# Substitutions in a minibinder against a phenol hydroxylase small component

The target is the phenol hydroxylase small component from Sulfolobaceae, possibly a single domain of it.

Target sequence: MAEVIKSIMRKFPLGVAIVTTNWKGELVGMTVNTFNSLSLNPPLVSFFADRMKGNDIPYKESKYFVVNFTDNEELFNIFALKPVKERFREIKYKEGIGGCPILYDSYAYIEAKLYDTIDVGDHSIIVGEVIDGYQIRDNFTPLVYMNRKYYKLSSL

Starting binder: GFEREVRRLARQVRAVRTEAEREAAIADVKRVLNEIFYKELNADKEKAREYDREFRKAQRLLRELEAM

Here is the predicted structure of the unmutated complex.
């Protein structure tokens, strides 16, 4: 059944973001296609983190995280594919809430305080309360992830 | 730094009376926020903290304008 889910979901177009945190003084970040808004009152957002790989641990053990929105495919590839320790080696960033990195080529970001975590199956749902956010630029080309590739949007 | 510029924005925000003035102030605050943002990216830690304090002040001004 897992291969059926993977096969079908591969063709489901998804938004993409990069979640970052400062974990015990170490900068951590990963590309997610599971980011979503959750609630307006209180203002909550969520994403899923793989527990079998330990991707959940830095976010569970940190007070804050940042959600970075970018149209830079190279950043998505770095935060999905490079070894965790190497992701920030050549990346400029601004210090955000709690020392969480805000990536240089973000067109918007959300600063969140850890609100709750829920373990479900082989993943954790990481829930953050939105503390602040900023739309850095209005000129950007949204990307969609599908079939292991990034696509630009085109209006109908 | 940006301390004088952000103080000028604060005075501008307090003086807003019309929708046209509010929209102009929003644009001015956003311009300064972006200037601070990109300066912070290239600054050492000490300077970056100084810039971040001013960035946060300008963000509060933006929220005030948006709430009017």
């Amino acid at each position: 059944m897992a291969e059926v889910i993977k096969s079908i979901m591969r063709k489901f177009p998804l938004g993409v973001a990069i979640v970052t945190t400062n974990w015990k003084g170490e900068l951590v970040g990963m590309t997610v296609n599971t980011f979503n808004s959750l609630s307006l009152n209180p203002p909550l957002v969520s994403f899923f983190a793989d527990r079998m790989k330990g991707n959940d641990i830095p976010y569970k053990e940190s007070k804050y995280f940042v959600v970075n929105f970018t149209d830079n495919e190279e950043l998505f590839n770095i935060f999905a594919l490079k070894p965790v320790k190497e992701r920030f080696r050549e990346i400029k960033y601004k210090e955000g809430i709690g020392g969480c990195p805000i990536l240089y080529d973000s067109y918007a970001y959300i600063e969140a305080k850890l609100y709750d975590t829920i373990d479900v199956g082989d993943h954790s749902i990481i829930v953050g309360e939105v503390i602040d956010g900023y739309q850095i630029r209005d000129n950007f080309t949204p990307l969609v992830y599908m079939n292991r590739k990034y696509y630009k949007l085109s209006s109908l | 730094g940006f301390e004088r510029e952000v103080r000028r924005l604060a005075r501008q925000v307090r003086a807003v009376r019309t929708e046209a003035e509010r929209e102009a102030a929003i644009a001015d605050v956003k311009r300064v926020l972006n200037e601070i943002f990109y300066k912070e990216l290239n600054a050492d830690k000490e300077k970056a903290r100084e810039y971040d304090r001013e960035f946060r002040k300008a963000q509060r001004l933006l929220r005030e304008l948006e709430a009017m």

All structures and binding effects here are predicted by computation, and none has been measured.

## Candidate 1

Relative to the starting binder, p.Lys30Arg/p.Phe37Trp is predicted to strengthen binding. Both substitutions lie in helix 2. Trp37 keeps phenylalanine's contacts with target Lys94, Ile102 and Ile136, and its larger ring also reaches Tyr104 and Tyr109. Where Lys30 only grazes target Tyr134, Arg30 forms a salt bridge with Asp138 and a hydrogen bond to the Gln135 backbone. Either could explain the gain. This candidate becomes the reference, the best design so far.

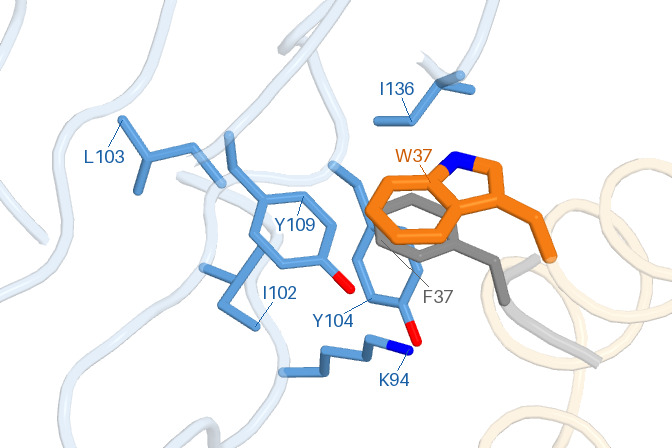
Position 37 in p.Phe37Trp near target Ile102, Tyr104 and Tyr109, with the old side chain gray, the new one orange and target residues blue. In every panel, a dashed line is a polar contact in that particular model; some don't hold up in repeat predictions, and the text doesn't count them.

## Candidate 2

The pair p.Arg30Lys/p.Arg56Met is predicted to be very harmful, and the binder cannot be placed reliably. In the reference, Arg56 of helix 3 forms a salt bridge with target Glu111, which neutral methionine cannot do. Since the starting binder tolerates Lys30, Met56 is the likelier cause.

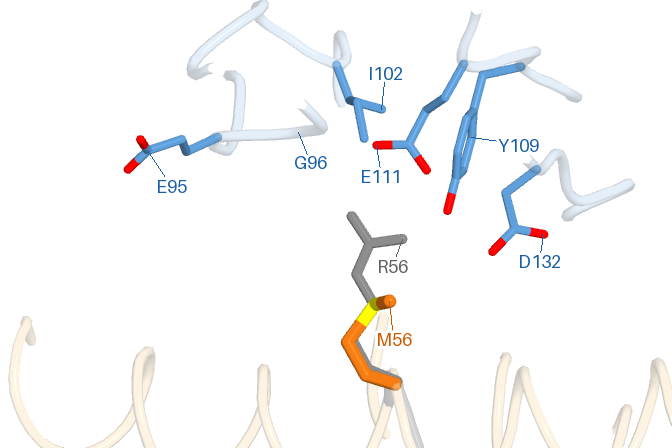
p.Arg56Met overlaid on the reference pose, near target Glu111.

## Candidate 3

With p.Leu41Phe/p.Arg56Tyr, binding is predicted to weaken greatly, leaving no trustworthy pose. Phenylalanine may be too bulky where binder Leu41 meets target Lys92 and Tyr104, and tyrosine offers Glu111 no positive charge.

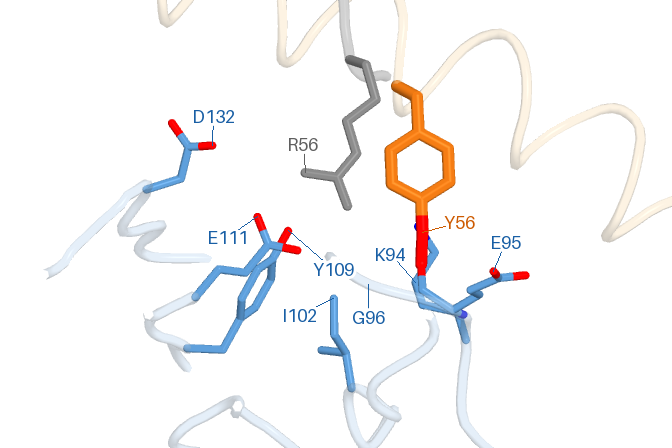
p.Arg56Tyr with target Tyr109, Glu111 and Asp132.

## Candidate 4

The combination p.Asn34Leu/p.Glu40Ile is predicted to be harmful. Binder Asn34 hydrogen-bonds to target Tyr134 and the Ile136 backbone, whereas leucine merely brushes Ile136. Ile40 still rests against target Lys94 but loses glutamate's salt bridge to it and hydrogen bond to Tyr104. These sites seem to reward polar partners.

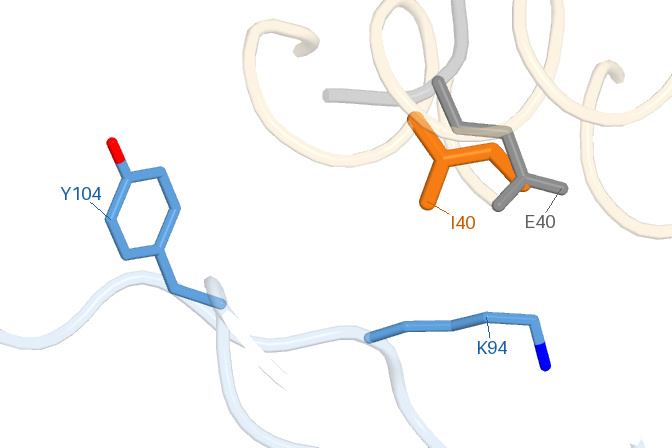
p.Glu40Ile beside target Lys94 and Tyr104.

## Candidate 5

Introducing p.Phe55Tyr/p.Arg56Lys is predicted to weaken binding severely. The pose is too uncertain to interpret. Binder Phe55 normally lies against target Tyr134, where an added hydroxyl may fit poorly. Lys56 keeps the charge but may lack arginine's reach toward Glu111.

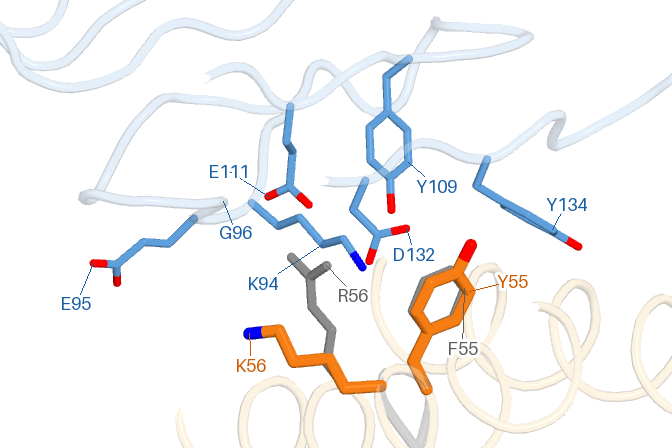
p.Phe55Tyr/p.Arg56Lys overlaid on the reference pose, near target Glu111 and Tyr134.

## Candidate 6

Here p.Trp37Phe/p.Glu40Met is predicted to weaken binding. The smaller ring at binder position 37 no longer reaches target Tyr104 or Tyr109. Met40 touches target Lys94 but gives up the salt bridge and the hydrogen bond to Tyr104. Both substitutions therefore retreat from the same tyrosine.

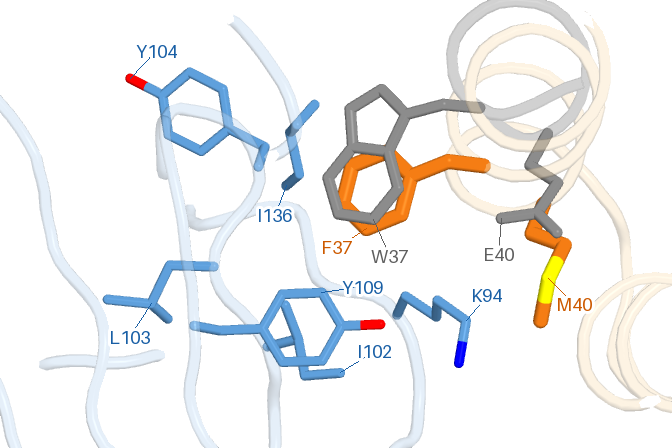
p.Trp37Phe/p.Glu40Met among target Lys94, Tyr104 and Tyr109.

## Candidate 7

Together, p.Arg30Glu/p.Phe55Met are predicted to be harmful. Glu30 loses arginine's bonds to target Gln135 and Asp138, and may be repelled by the aspartate. Met55 preserves the contact with target Tyr134, although without an aromatic face, while binder Leu62 loses touch with that ring.

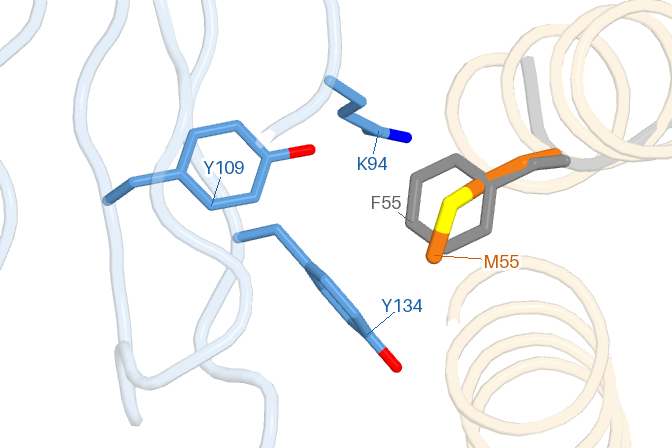
p.Phe55Met next to target Tyr134.

## Candidate 8

The helix 3 pair p.Asp52Asn/p.Phe55Gln is predicted to weaken binding sharply. Asn52 reduces a salt bridge with target Lys94 to a hydrogen bond. Gln55 also bonds to that lysine, abandoning phenylalanine's place against Tyr134. Neutral hydrogen bonds appear to be poor compensation for charge pairing and aromatic packing.

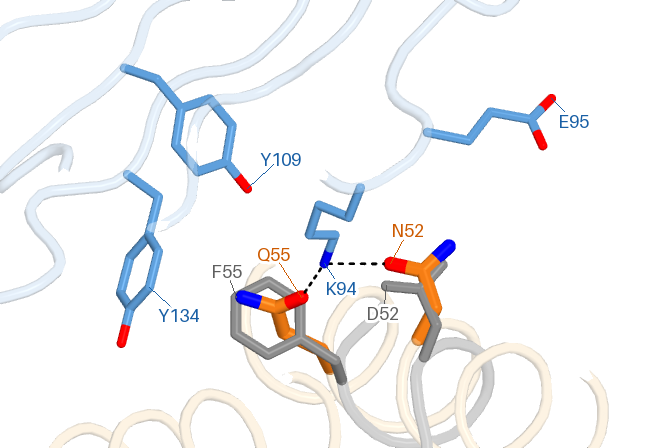
p.Asp52Asn/p.Phe55Gln with target Lys94 and Tyr134.

## Candidate 9

The set p.Arg30Lys/p.Leu41Pro/p.Asp44Pro is predicted to be helpful. Lys30 trades arginine's bonds for a hydrogen bond from its backbone to target Tyr134. Pro41 keeps leucine's contacts with target Lys92 and Tyr104, and loop position 44 makes no lasting contact before or after.

Nearby, binder Trp37 gains a hydrogen bond to the target Tyr104 backbone, Tyr38 settles against Ile136, and Asn42 bonds to Lys92. The prolines may reshape or stiffen the end of helix 2, though neither is tested alone. This candidate is the new reference.

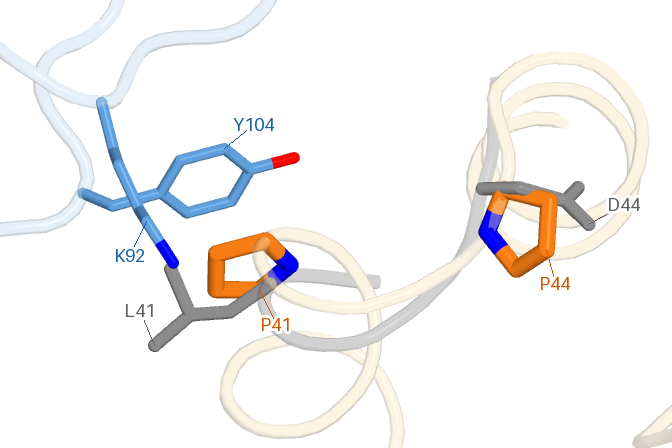
p.Leu41Pro/p.Asp44Pro with target Lys92 and Tyr104.

## Candidate 10

For p.Glu40Leu/p.Asp52Ser/p.Phe55Ser, the effect is predicted to be very harmful, with no dependable placement of the binder. It removes both acidic partners of target Lys94 and the ring that meets Tyr134, so no single loss can be blamed.

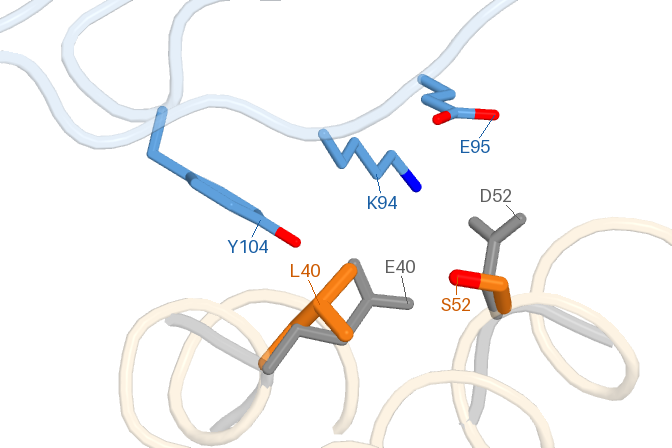
p.Glu40Leu/p.Asp52Ser overlaid on the reference pose, near target Lys94 and Tyr104.

## Candidate 11

Making p.Asn34Lys/p.Arg56Glu is predicted to weaken binding drastically, and no convincing complex emerges. Lysine cannot copy the amide that binder Asn34 presents to target Tyr134 and Ile136. Arg56 only skims target Glu95 and Gly96 in this reference, but glutamate could be repelled by Glu95 and Glu111.

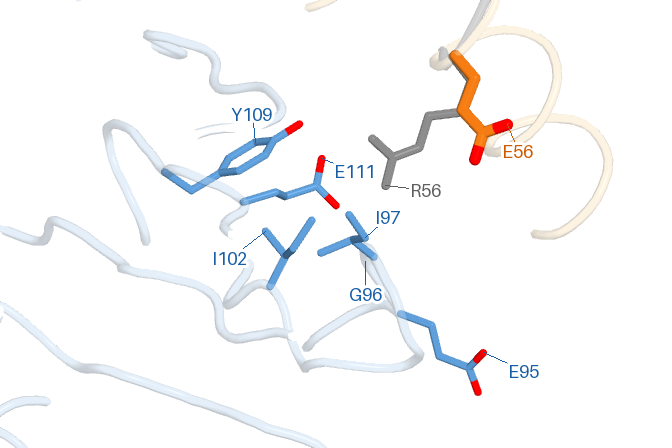
p.Arg56Glu overlaid on the reference pose, near target Glu95, Gly96 and Glu111.

## Candidate 12

The pair p.Glu40Pro/p.Arg63Lys is predicted to be severely harmful, leaving the pose unresolved. Pro40 removes a charge facing target Lys94 and may distort helix 2 beside Pro41. Lys63 may not reproduce arginine's salt bridge with target Asp132 and hydrogen bond to the Gly133 backbone.

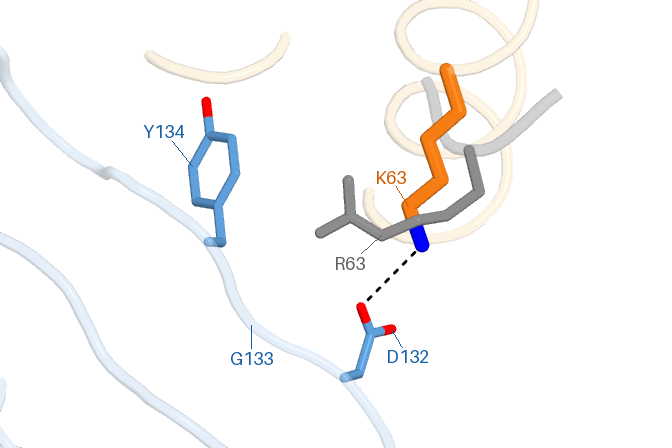
p.Arg63Lys near target Asp132 and Gly133.

## Candidate 13

With p.Trp37Phe/p.Pro41Gly, binding is predicted to weaken greatly. Phe37 loses contact with target Tyr104 and Tyr109 and has no ring NH to offer the Tyr104 backbone. Gly41 leaves target Lys92, scarcely reaches Tyr104 and probably adds flexibility where proline is rigid.

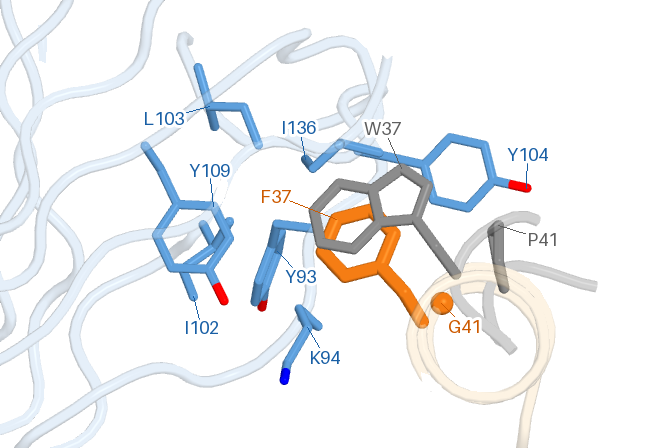
p.Trp37Phe/p.Pro41Gly around target Ile102, Tyr104 and Tyr109.

## Candidate 14

Combining p.Leu33Lys/p.Glu40Asp/p.Phe55Ile is predicted to be very harmful, and the binder's position becomes uncertain. Binder Leu33 and Phe55 both cover target Tyr134, a role that may suit neither charged lysine nor branched isoleucine. Asp40 keeps its charge but may fall short of target Lys94 and Tyr104.

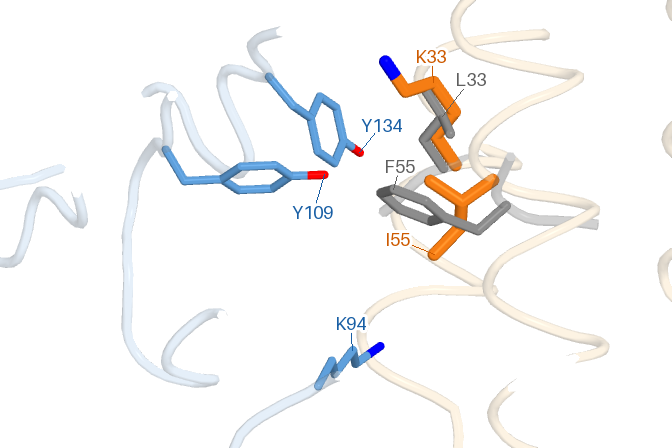
p.Leu33Lys/p.Phe55Ile near target Tyr134.

## Candidate 15

In helix 3, p.Gln59Leu/p.Arg63His is predicted to strengthen binding. Leu59 exchanges glutamine's hydrogen bond to target Tyr109 for packing against Asp132 and Tyr134. His63 hydrogen-bonds to target Asp132, replacing arginine's salt bridge and its bond to the Gly133 backbone. Fuller burial of Tyr134 plausibly outweighs these losses, although the two effects are not separated. The reference now carries both substitutions.

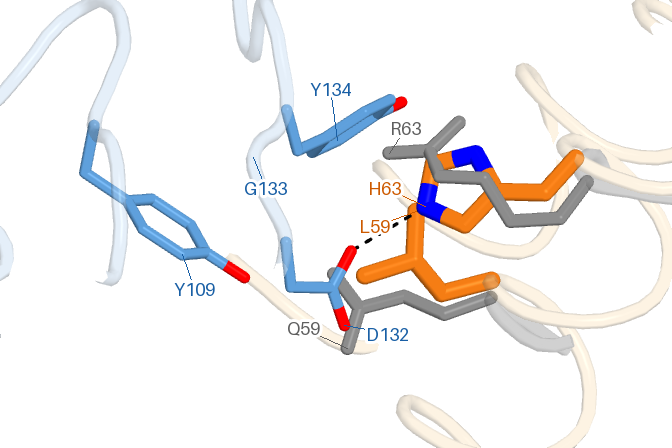
p.Gln59Leu/p.Arg63His beside target Asp132 and Tyr134.

## Candidate 16

Adding p.Leu33Phe/p.Leu59Phe is predicted to weaken binding substantially. Phe33 shifts from target Tyr134 to Ile136, while Phe59 meets Tyr134 and Gln135 but leaves Asp132. Despite new contacts elsewhere, binder Asn34 loses its hydrogen bonds and Trp37 parts from target Lys94. The larger rings seem to push the interface out of register.

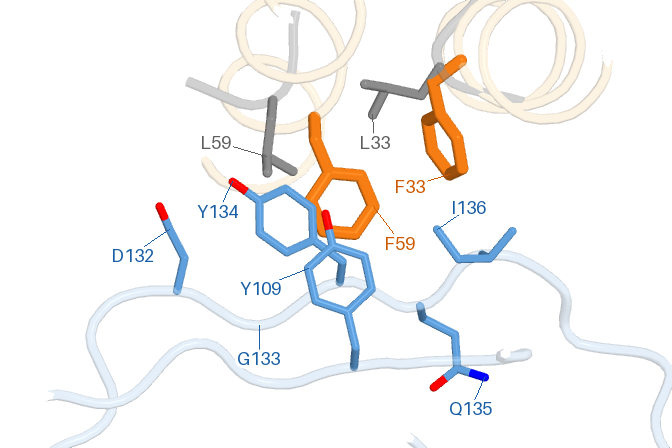
p.Leu33Phe/p.Leu59Phe around target Tyr134, Gln135 and Ile136.

## Candidate 17

The pair p.Asn34Phe/p.Glu40Gln is predicted to be harmful. Phe34 lies against target Ile136 and Arg137 but sacrifices asparagine's hydrogen bonds. Gln40 hydrogen-bonds to target Lys94 in place of a salt bridge, and the salt bridges of binder Asp52 and Arg56 also disappear. The added packing apparently cannot repay these polar losses.

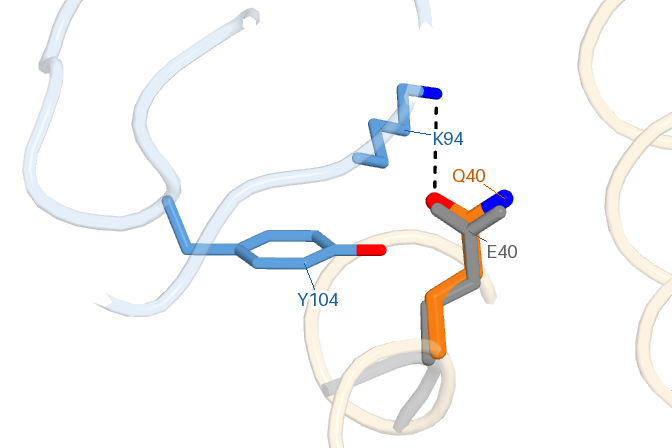
p.Glu40Gln with target Lys94 and Tyr104.

## Candidate 18

The set p.Pro41Glu/p.Arg56Val/p.Leu62Glu is predicted to weaken binding severely, with no credible pose. Glutamates replace the nonpolar side chains that meet target Tyr104 and Tyr134, while Val56 cannot form arginine's salt bridge to Glu111. Any of these could contribute.

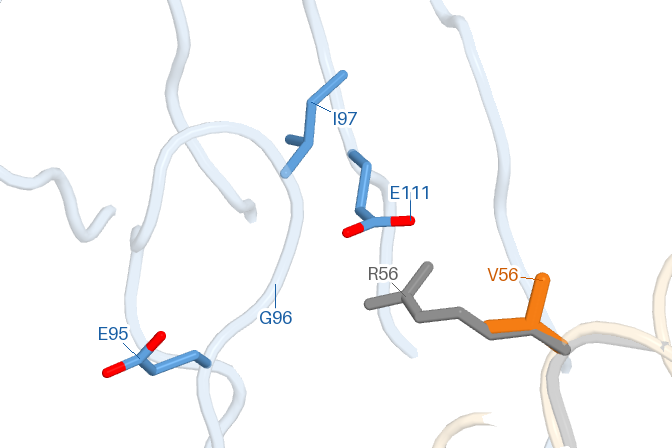
p.Arg56Val overlaid on the reference pose, near target Glu95 and Glu111.

## What the predictions favor

Candidate 15 is the best design overall. It carries p.Phe37Trp/p.Leu41Pro/p.Asp44Pro/p.Gln59Leu/p.Arg63His, with position 30 back to lysine. It is predicted to bind far more strongly than the starting binder, through a confidently modelled interface.

Final binder: GFEREVRRLARQVRAVRTEAEREAAIADVKRVLNEIWYKEPNAPKEKAREYDREFRKALRLLHELEAM

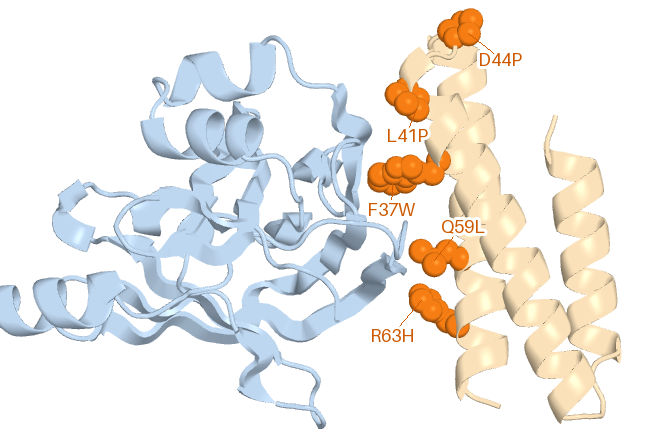
The final complex, with the target pale blue, the binder pale orange and side chains that differ from the start as orange spheres.

Because substitutions always come in groups, preferences at single positions are inferences. The predictions favor tryptophan at binder position 37, spanning target Lys94, Ile102, Tyr104, Tyr109 and Ile136, with Pro41 against Tyr104 and Pro44 in the following loop. Target Tyr134 is best served by closely fitting nonpolar side chains: binder Leu33, Phe55, Leu59 and Leu62.

Around these patches, the favored polar residues are binder Glu40 and Asp52 for target Lys94, the Asn34 amide for Tyr134 and the Ile136 backbone, and His63 for Asp132. Binder Arg56 near target Glu111 also seems worth keeping, since every candidate that replaces it, even with lysine, loses a reliable pose.

The predictions argue against neutralizing the binder's acids at 40 and 52, putting hydrophobic residues at 34, shrinking Trp37, or surrounding target Tyr134 with extra charges or oversized rings.